# Side-chain preferences of a minibinder against a KTSC domain-containing protein

The target is a KTSC domain-containing protein from Hyphomicrobiales, and the sequence used here may represent a single domain of it. Its binding site consists mainly of β-strands, with contributions from neighbouring loops.

Target sequence: MSDAYVVQVSGLTAGIVVRDASAETFSFFAATHRFNALEGQQFAEPYAAERAARQLIARRDSLPGPELHHTS

The starting design is a helical minibinder of 88 residues: SRGRLREIYSILAADQDLSFEEYAAIFDELVEKFKDNKKLSTLVGALSSNAEMFKKAIREGEPEKELEQILFLNKVIAMALIARYLNQ

All structures here are computed, so every effect on binding is a prediction and none is a measurement.

At the start, helix 3 of the binder lies against target Val18, Asp20 and Phe29. Helix 4 runs from target Val6 and Gln8, across Thr13, Gly15 and Ile16, to Phe29, Ala31 and Glu39, while helix 1 supplies a hydrogen bond to the target backbone. Each candidate carries one mutation in the binder and is compared with the baseline, the best design up to that point.

## Helices 3 and 4 across the target strands

Against the starting design, p.Met79Leu is predicted to bind less well. Binder Met79, on helix 4, only grazes target Ala31, and the leucine candidate cannot be placed on the target with confidence. So marginal a contact does not explain the loss.

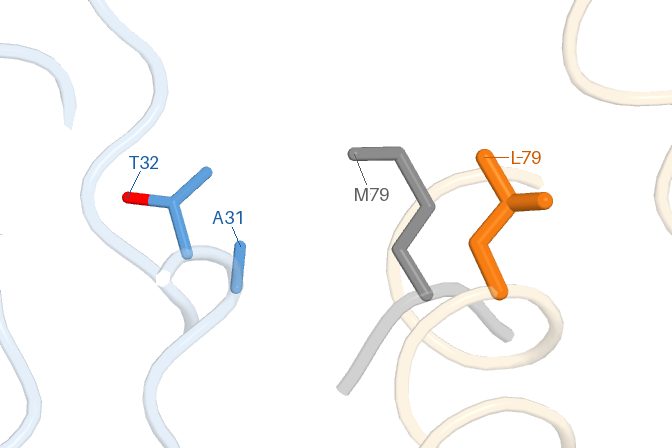
The p.Met79Leu mutation, with the old side chain in gray, the new one in orange, and target Ala31 and Thr32 in blue. Each close-up shows one of several predicted models, with close polar atoms joined by dashes; the discussion ignores those that don't recur across predictions.

One would expect the p.Thr42Met candidate to bind far more tightly than the baseline. On helix 3, Thr42 touches target Val18, Asp20 and Phe29 and forms a hydrogen bond with Asp20. Methionine gives up the aspartate and keeps the two hydrophobic partners. Its longer, flexible, nonpolar side chain plausibly fits them well enough to outweigh a hydrogen bond for which water competes. Met42 is carried forward in the new baseline.

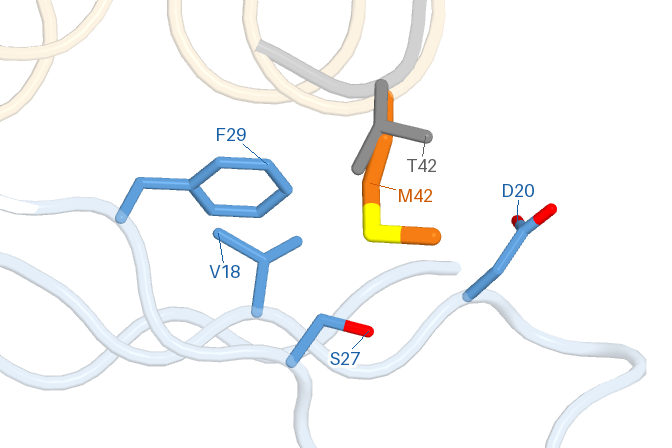
The p.Thr42Met mutation beside target Val18, Asp20, Ser27 and Phe29.

The models suggest that p.Ile77Glu leaves the binder holding the target far less tightly. Ile77 of helix 4 rests against target Ile16, whereas the glutamate candidate has no reliable bound arrangement. A likely cause is the cost of stripping water from a carboxylate to set it against a hydrocarbon side chain.

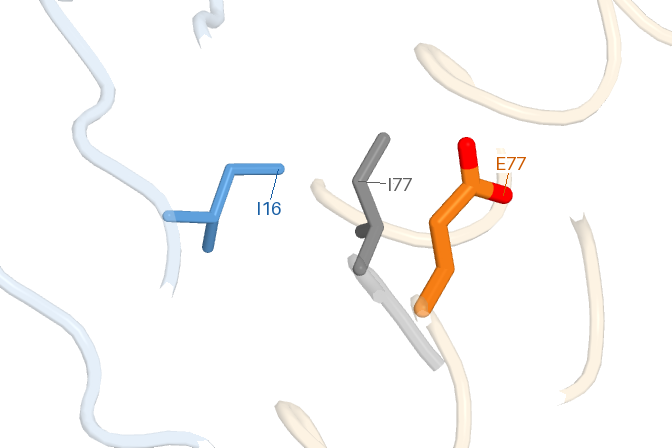
The p.Ile77Glu mutation beside target Ile16.

Where p.Leu43Ile is made, predicted affinity slips. Both residues contact target Phe29 from helix 3, so the identity of the partner does not account for the difference. Isoleucine branches closer to the backbone, which may alter its fit against the ring and is generally less favourable in a helix.

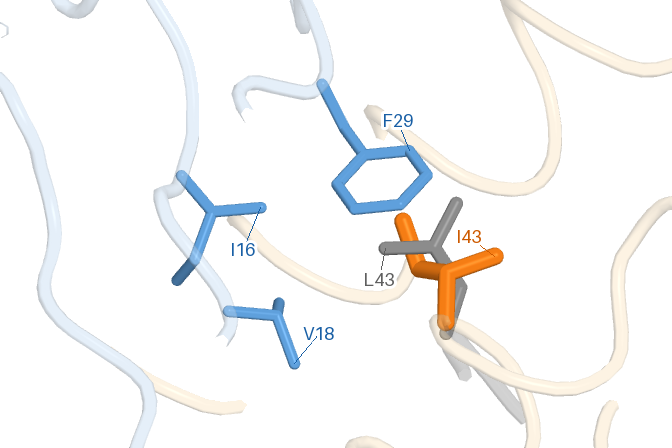
The p.Leu43Ile mutation with target Ile16, Val18 and Phe29.

Relative to the baseline, p.Ala80Phe is computed to bind more weakly. Ala80, on helix 4, touches target Phe29 and Ala31, and phenylalanine adds Gly15, Ile16 and Ala30. Elsewhere, binder Met42 reaches target Ser27, binder Ile77 reaches target Ala4, and binder Ser49 gains a hydrogen bond to the backbone of target Ser2. However, binder Tyr9, Phe72 and Val76 lose their respective links to target Ala31, Gln8 and Thr13. The ring appears to be accommodated by shifting the interface, and a wider reach need not mean a better fit.

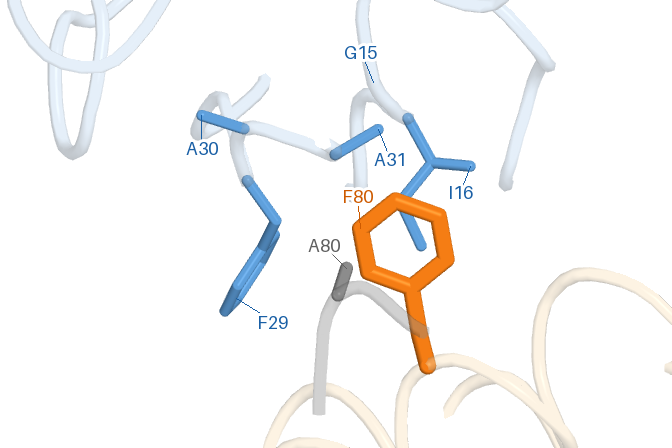
The p.Ala80Phe mutation among target Gly15, Ile16, Phe29, Ala30 and Ala31.

The p.Met79Tyr candidate would be expected to bind far more weakly than the baseline. Here Met79 brushes target Ala31 and Thr32, while tyrosine finds no lasting partner. Binder Leu73 gains contact with target Tyr5, and binder Arg84 bonds to the backbone of target Ala30, but binder Tyr9, Val76 and Ala80 part from target Ala31, Gly15 and Phe29, respectively. Since leucine also fares worse, methionine may help indirectly, by influencing how helix 4 is seated.

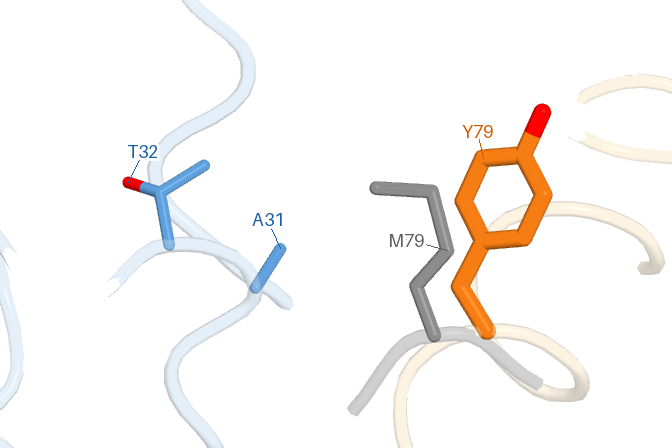
The p.Met79Tyr mutation near target Ala31 and Thr32.

In the predictions, p.Met42Tyr leaves the binder far less tightly bound. Methionine lies against target Val18 and Phe29, and with tyrosine no convincing complex emerges. The earlier gain at this position is therefore unlikely to reflect size alone: a rigid ring with a polar tip may be unable to adapt to the patch as methionine does.

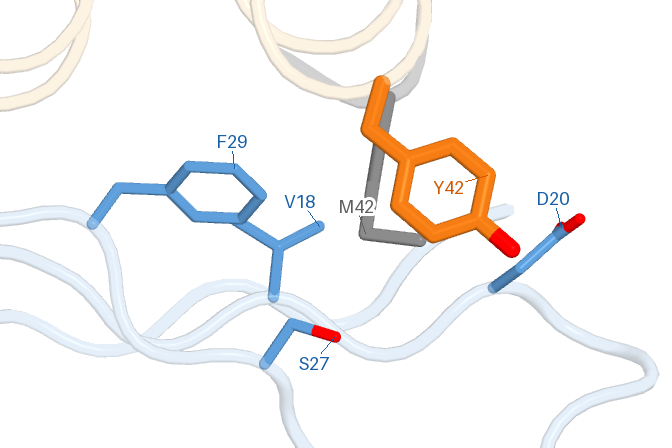
The p.Met42Tyr mutation beside target Val18, Asp20, Ser27 and Phe29.

## The flanks of the interface and the Phe29 patch

With p.Leu73Pro, modelled affinity falls. Binder Leu73 lightly touches target Ala4, Val6 and Ile16, and proline settles against Val6. Proline lacks the backbone amide hydrogen used in helical hydrogen bonding, so the penalty may arise within helix 4 itself.

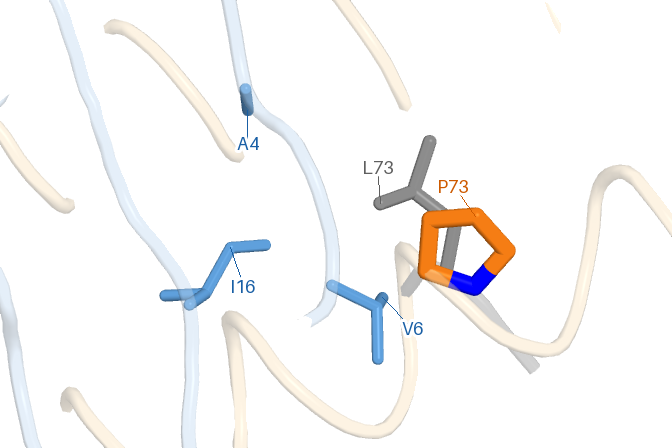
The p.Leu73Pro mutation with target Ala4, Val6 and Ile16.

Set against the baseline, p.Leu43Phe is predicted to be far worse. Leucine contacts target Phe29, but the placement of the phenylalanine candidate is uncertain. Although aromatic rings can pair favourably, this result and that for isoleucine suggest a space suited to the particular shape of leucine.

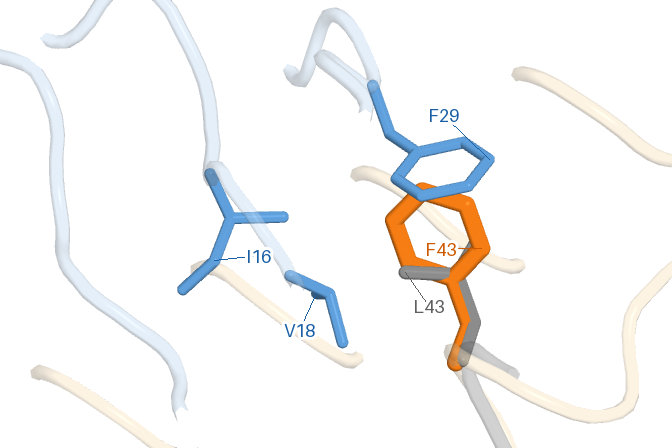
The p.Leu43Phe candidate laid onto the earlier design's pose, with target Ile16, Val18 and Phe29.

One would expect p.Tyr9Trp to weaken binding greatly. Tyr9, on binder helix 1, forms a hydrogen bond to the backbone of target Ala31, whereas tryptophan makes no persistent contact. Binder Phe72, Val76 and Ala80 also lose touch with target Gln8, Gly15 and Phe29, respectively. The indole is bulkier and lacks the hydroxyl of tyrosine, and the effect of the missing bond cannot be separated from that of the wider disturbance.

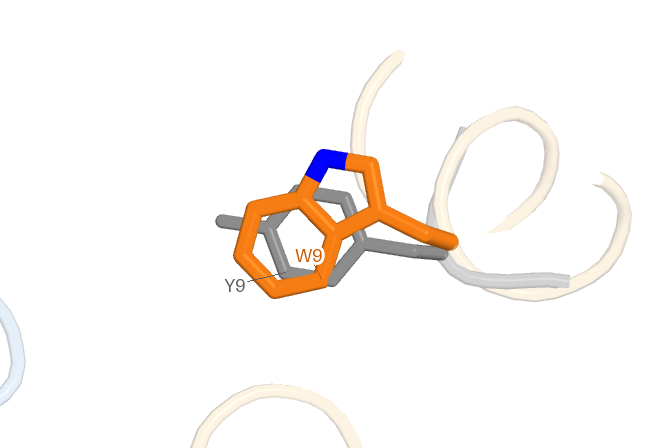
The p.Tyr9Trp mutation, with the old binder laid onto the new pose and no target residue near enough to be drawn.

According to the models, p.Arg84Tyr leaves the binder attached less tightly. Arg84, on helix 4, lies against target Phe29 and forms a salt bridge with target Glu39. Tyrosine touches both but carries no positive charge, which points to the salt bridge as the useful feature lost.

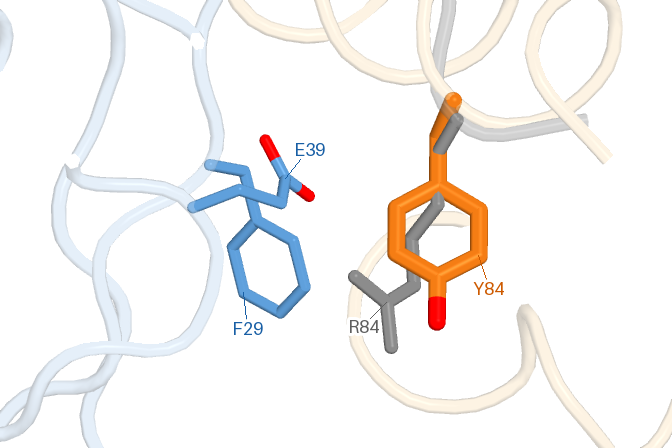
The p.Arg84Tyr mutation beside target Phe29 and Glu39.

Where p.Leu73Tyr is introduced, computed affinity drops sharply. The light contacts of leucine with target Ala4, Val6 and Ile16 give way to firmer ones with Tyr5 and Val6. These contacts do not explain so large a loss, although the ring may sit awkwardly against the strand.

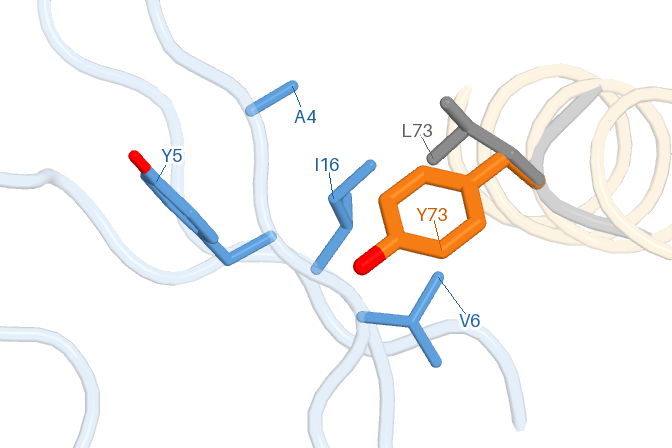
The p.Leu73Tyr mutation with target Ala4, Tyr5, Val6 and Ile16.

Compared with the baseline, p.Leu43Met gives far weaker predicted binding. In place of the leucine contact with target Phe29, the model offers no dependable docking. Methionine suits the adjacent binder position 42, yet here it joins isoleucine and phenylalanine in suggesting that hydrophobicity is insufficient without a matching shape.

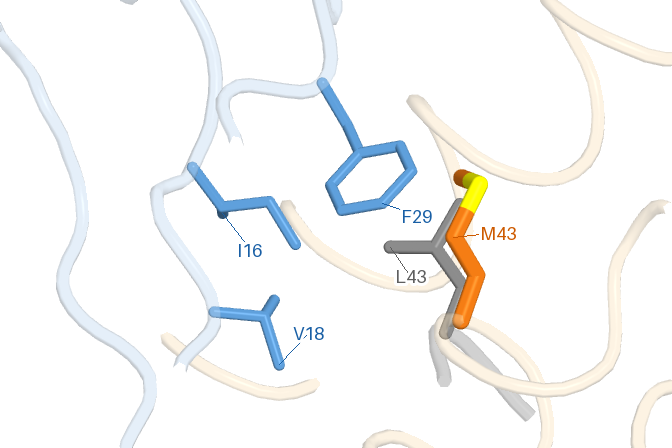
The p.Leu43Met mutation with target Ile16, Val18 and Phe29.

## Helix 4 and the surface around target Ile16

The p.Ile77Val candidate is expected to bind much more weakly than the baseline. Isoleucine contacts target Ile16, and with valine the bound position becomes uncertain. Valine is also nonpolar and β-branched but is one carbon smaller, so this contact seems to depend on reach as well as hydrophobicity.

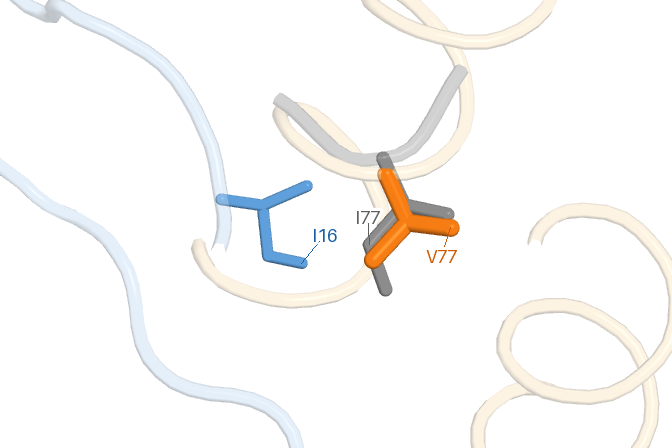
The p.Ile77Val mutation beside target Ile16.

The prediction is that p.Ala80Ile leaves the binder holding the target more tightly. Alanine touches target Phe29 and Ala31, while isoleucine keeps Ala31 and exchanges Phe29 for Gly15 and Ile16. Glycine has no side chain, so it may leave a hollow that alanine underfills, phenylalanine crowds and isoleucine suits.

Binder Leu73 also gains contact with target Tyr5, and binder Arg84 bonds to the backbone of target Ala30. Binder Tyr9 loses its hydrogen bond to target Ala31, and binder Val76 leaves target Gly15. The same shifts accompany the unfavourable p.Met79Tyr, so the packing of isoleucine itself is the likelier source of the gain. Ile80 joins Met42 in the baseline.

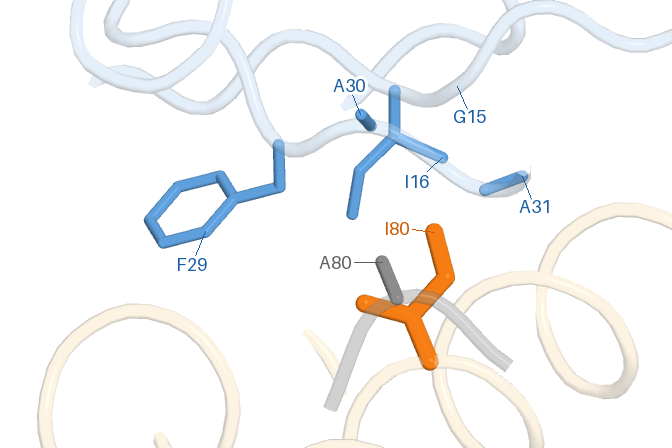
The p.Ala80Ile mutation among target Gly15, Ile16, Phe29, Ala30 and Ala31.

When p.Leu73Tyr is made on this new baseline, predicted affinity declines. Leucine now rests against target Ala4, Tyr5 and Val6. Tyrosine retains only Tyr5 and Val6, and binder Val76 loses target Ile16. The penalty is smaller than before, but both backgrounds suggest that leucine fits this strand better than a bulky ring.

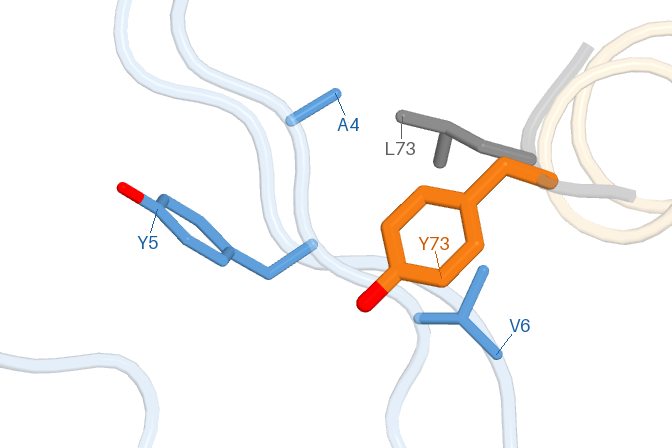
The p.Leu73Tyr mutation with target Ala4, Tyr5 and Val6.

Against the baseline, p.Ile77Lys is computed to bind far less well. Isoleucine still contacts target Ile16, whereas the lysine candidate yields no trustworthy complex. Charges of both signs and the shorter valine all fare poorly, consistent with a closely fitted nonpolar contact.

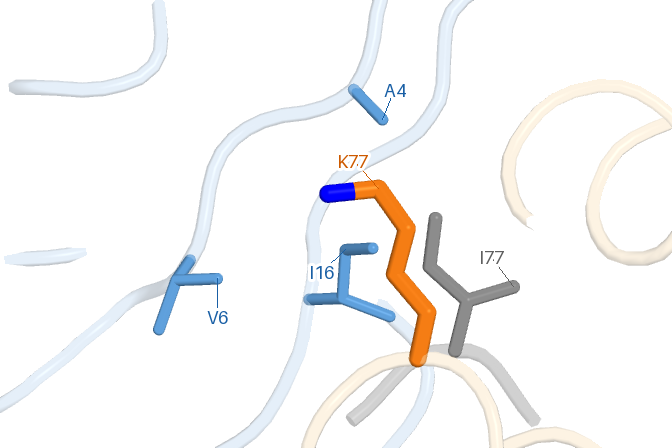
The p.Ile77Lys mutation with target Ala4, Val6 and Ile16.

## The interface as a whole

The best design combines p.Thr42Met and p.Ala80Ile. It is predicted to bind far better than the starting design, and its interface is modelled with confidence.

Final sequence: SRGRLREIYSILAADQDLSFEEYAAIFDELVEKFKDNKKLSMLVGALSSNAEMFKKAIREGEPEKELEQILFLNKVIAMILIARYLNQ

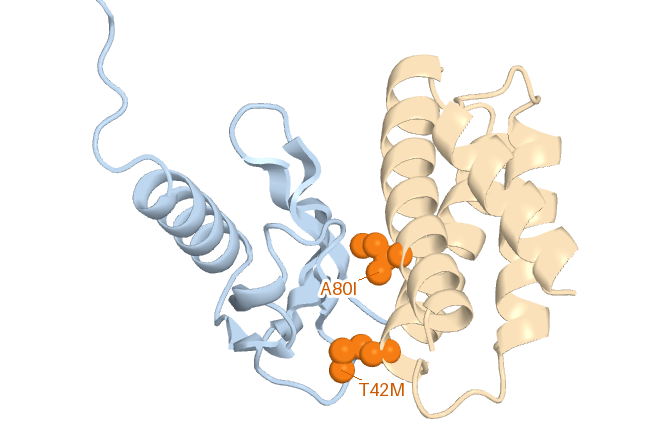
The final complex, with the target in pale blue, the binder in pale orange, and the side chains changed by p.Thr42Met and p.Ala80Ile as orange spheres.

The predictions favour a binder that covers the target strands with closely fitted nonpolar side chains. On helix 3, this means a flexible methionine at position 42 against target Val18 and Phe29, and leucine at 43 against Phe29, with binder Ala46 also meeting Val18. On helix 4, it means leucine at 73 along target Ala4 to Val6, isoleucine at 77 against target Ile16, and isoleucine at 80 over target Gly15, Ile16 and Ala31. Binder Phe72 and Val76 extend this surface, although no alternatives to them are tested.

Among the polar contacts, the models favour arginine at binder position 84, where it pairs with target Glu39 and bonds to the backbone of Ala30. Binder Ser49, also untested, bonds to the backbone of target Ser2. Binder Tyr9 and Met79 are preferred to the replacements tried, even though neither is a principal contact in the final complex.

The predictions argue against charge or a shorter side chain at binder position 77, proline at 73, and the aromatic residues tried at 42, 43, 73, 79, 80 and 84. Even conservative exchanges can be costly on this surface, which appears to reward the fit of each side chain more than its bulk.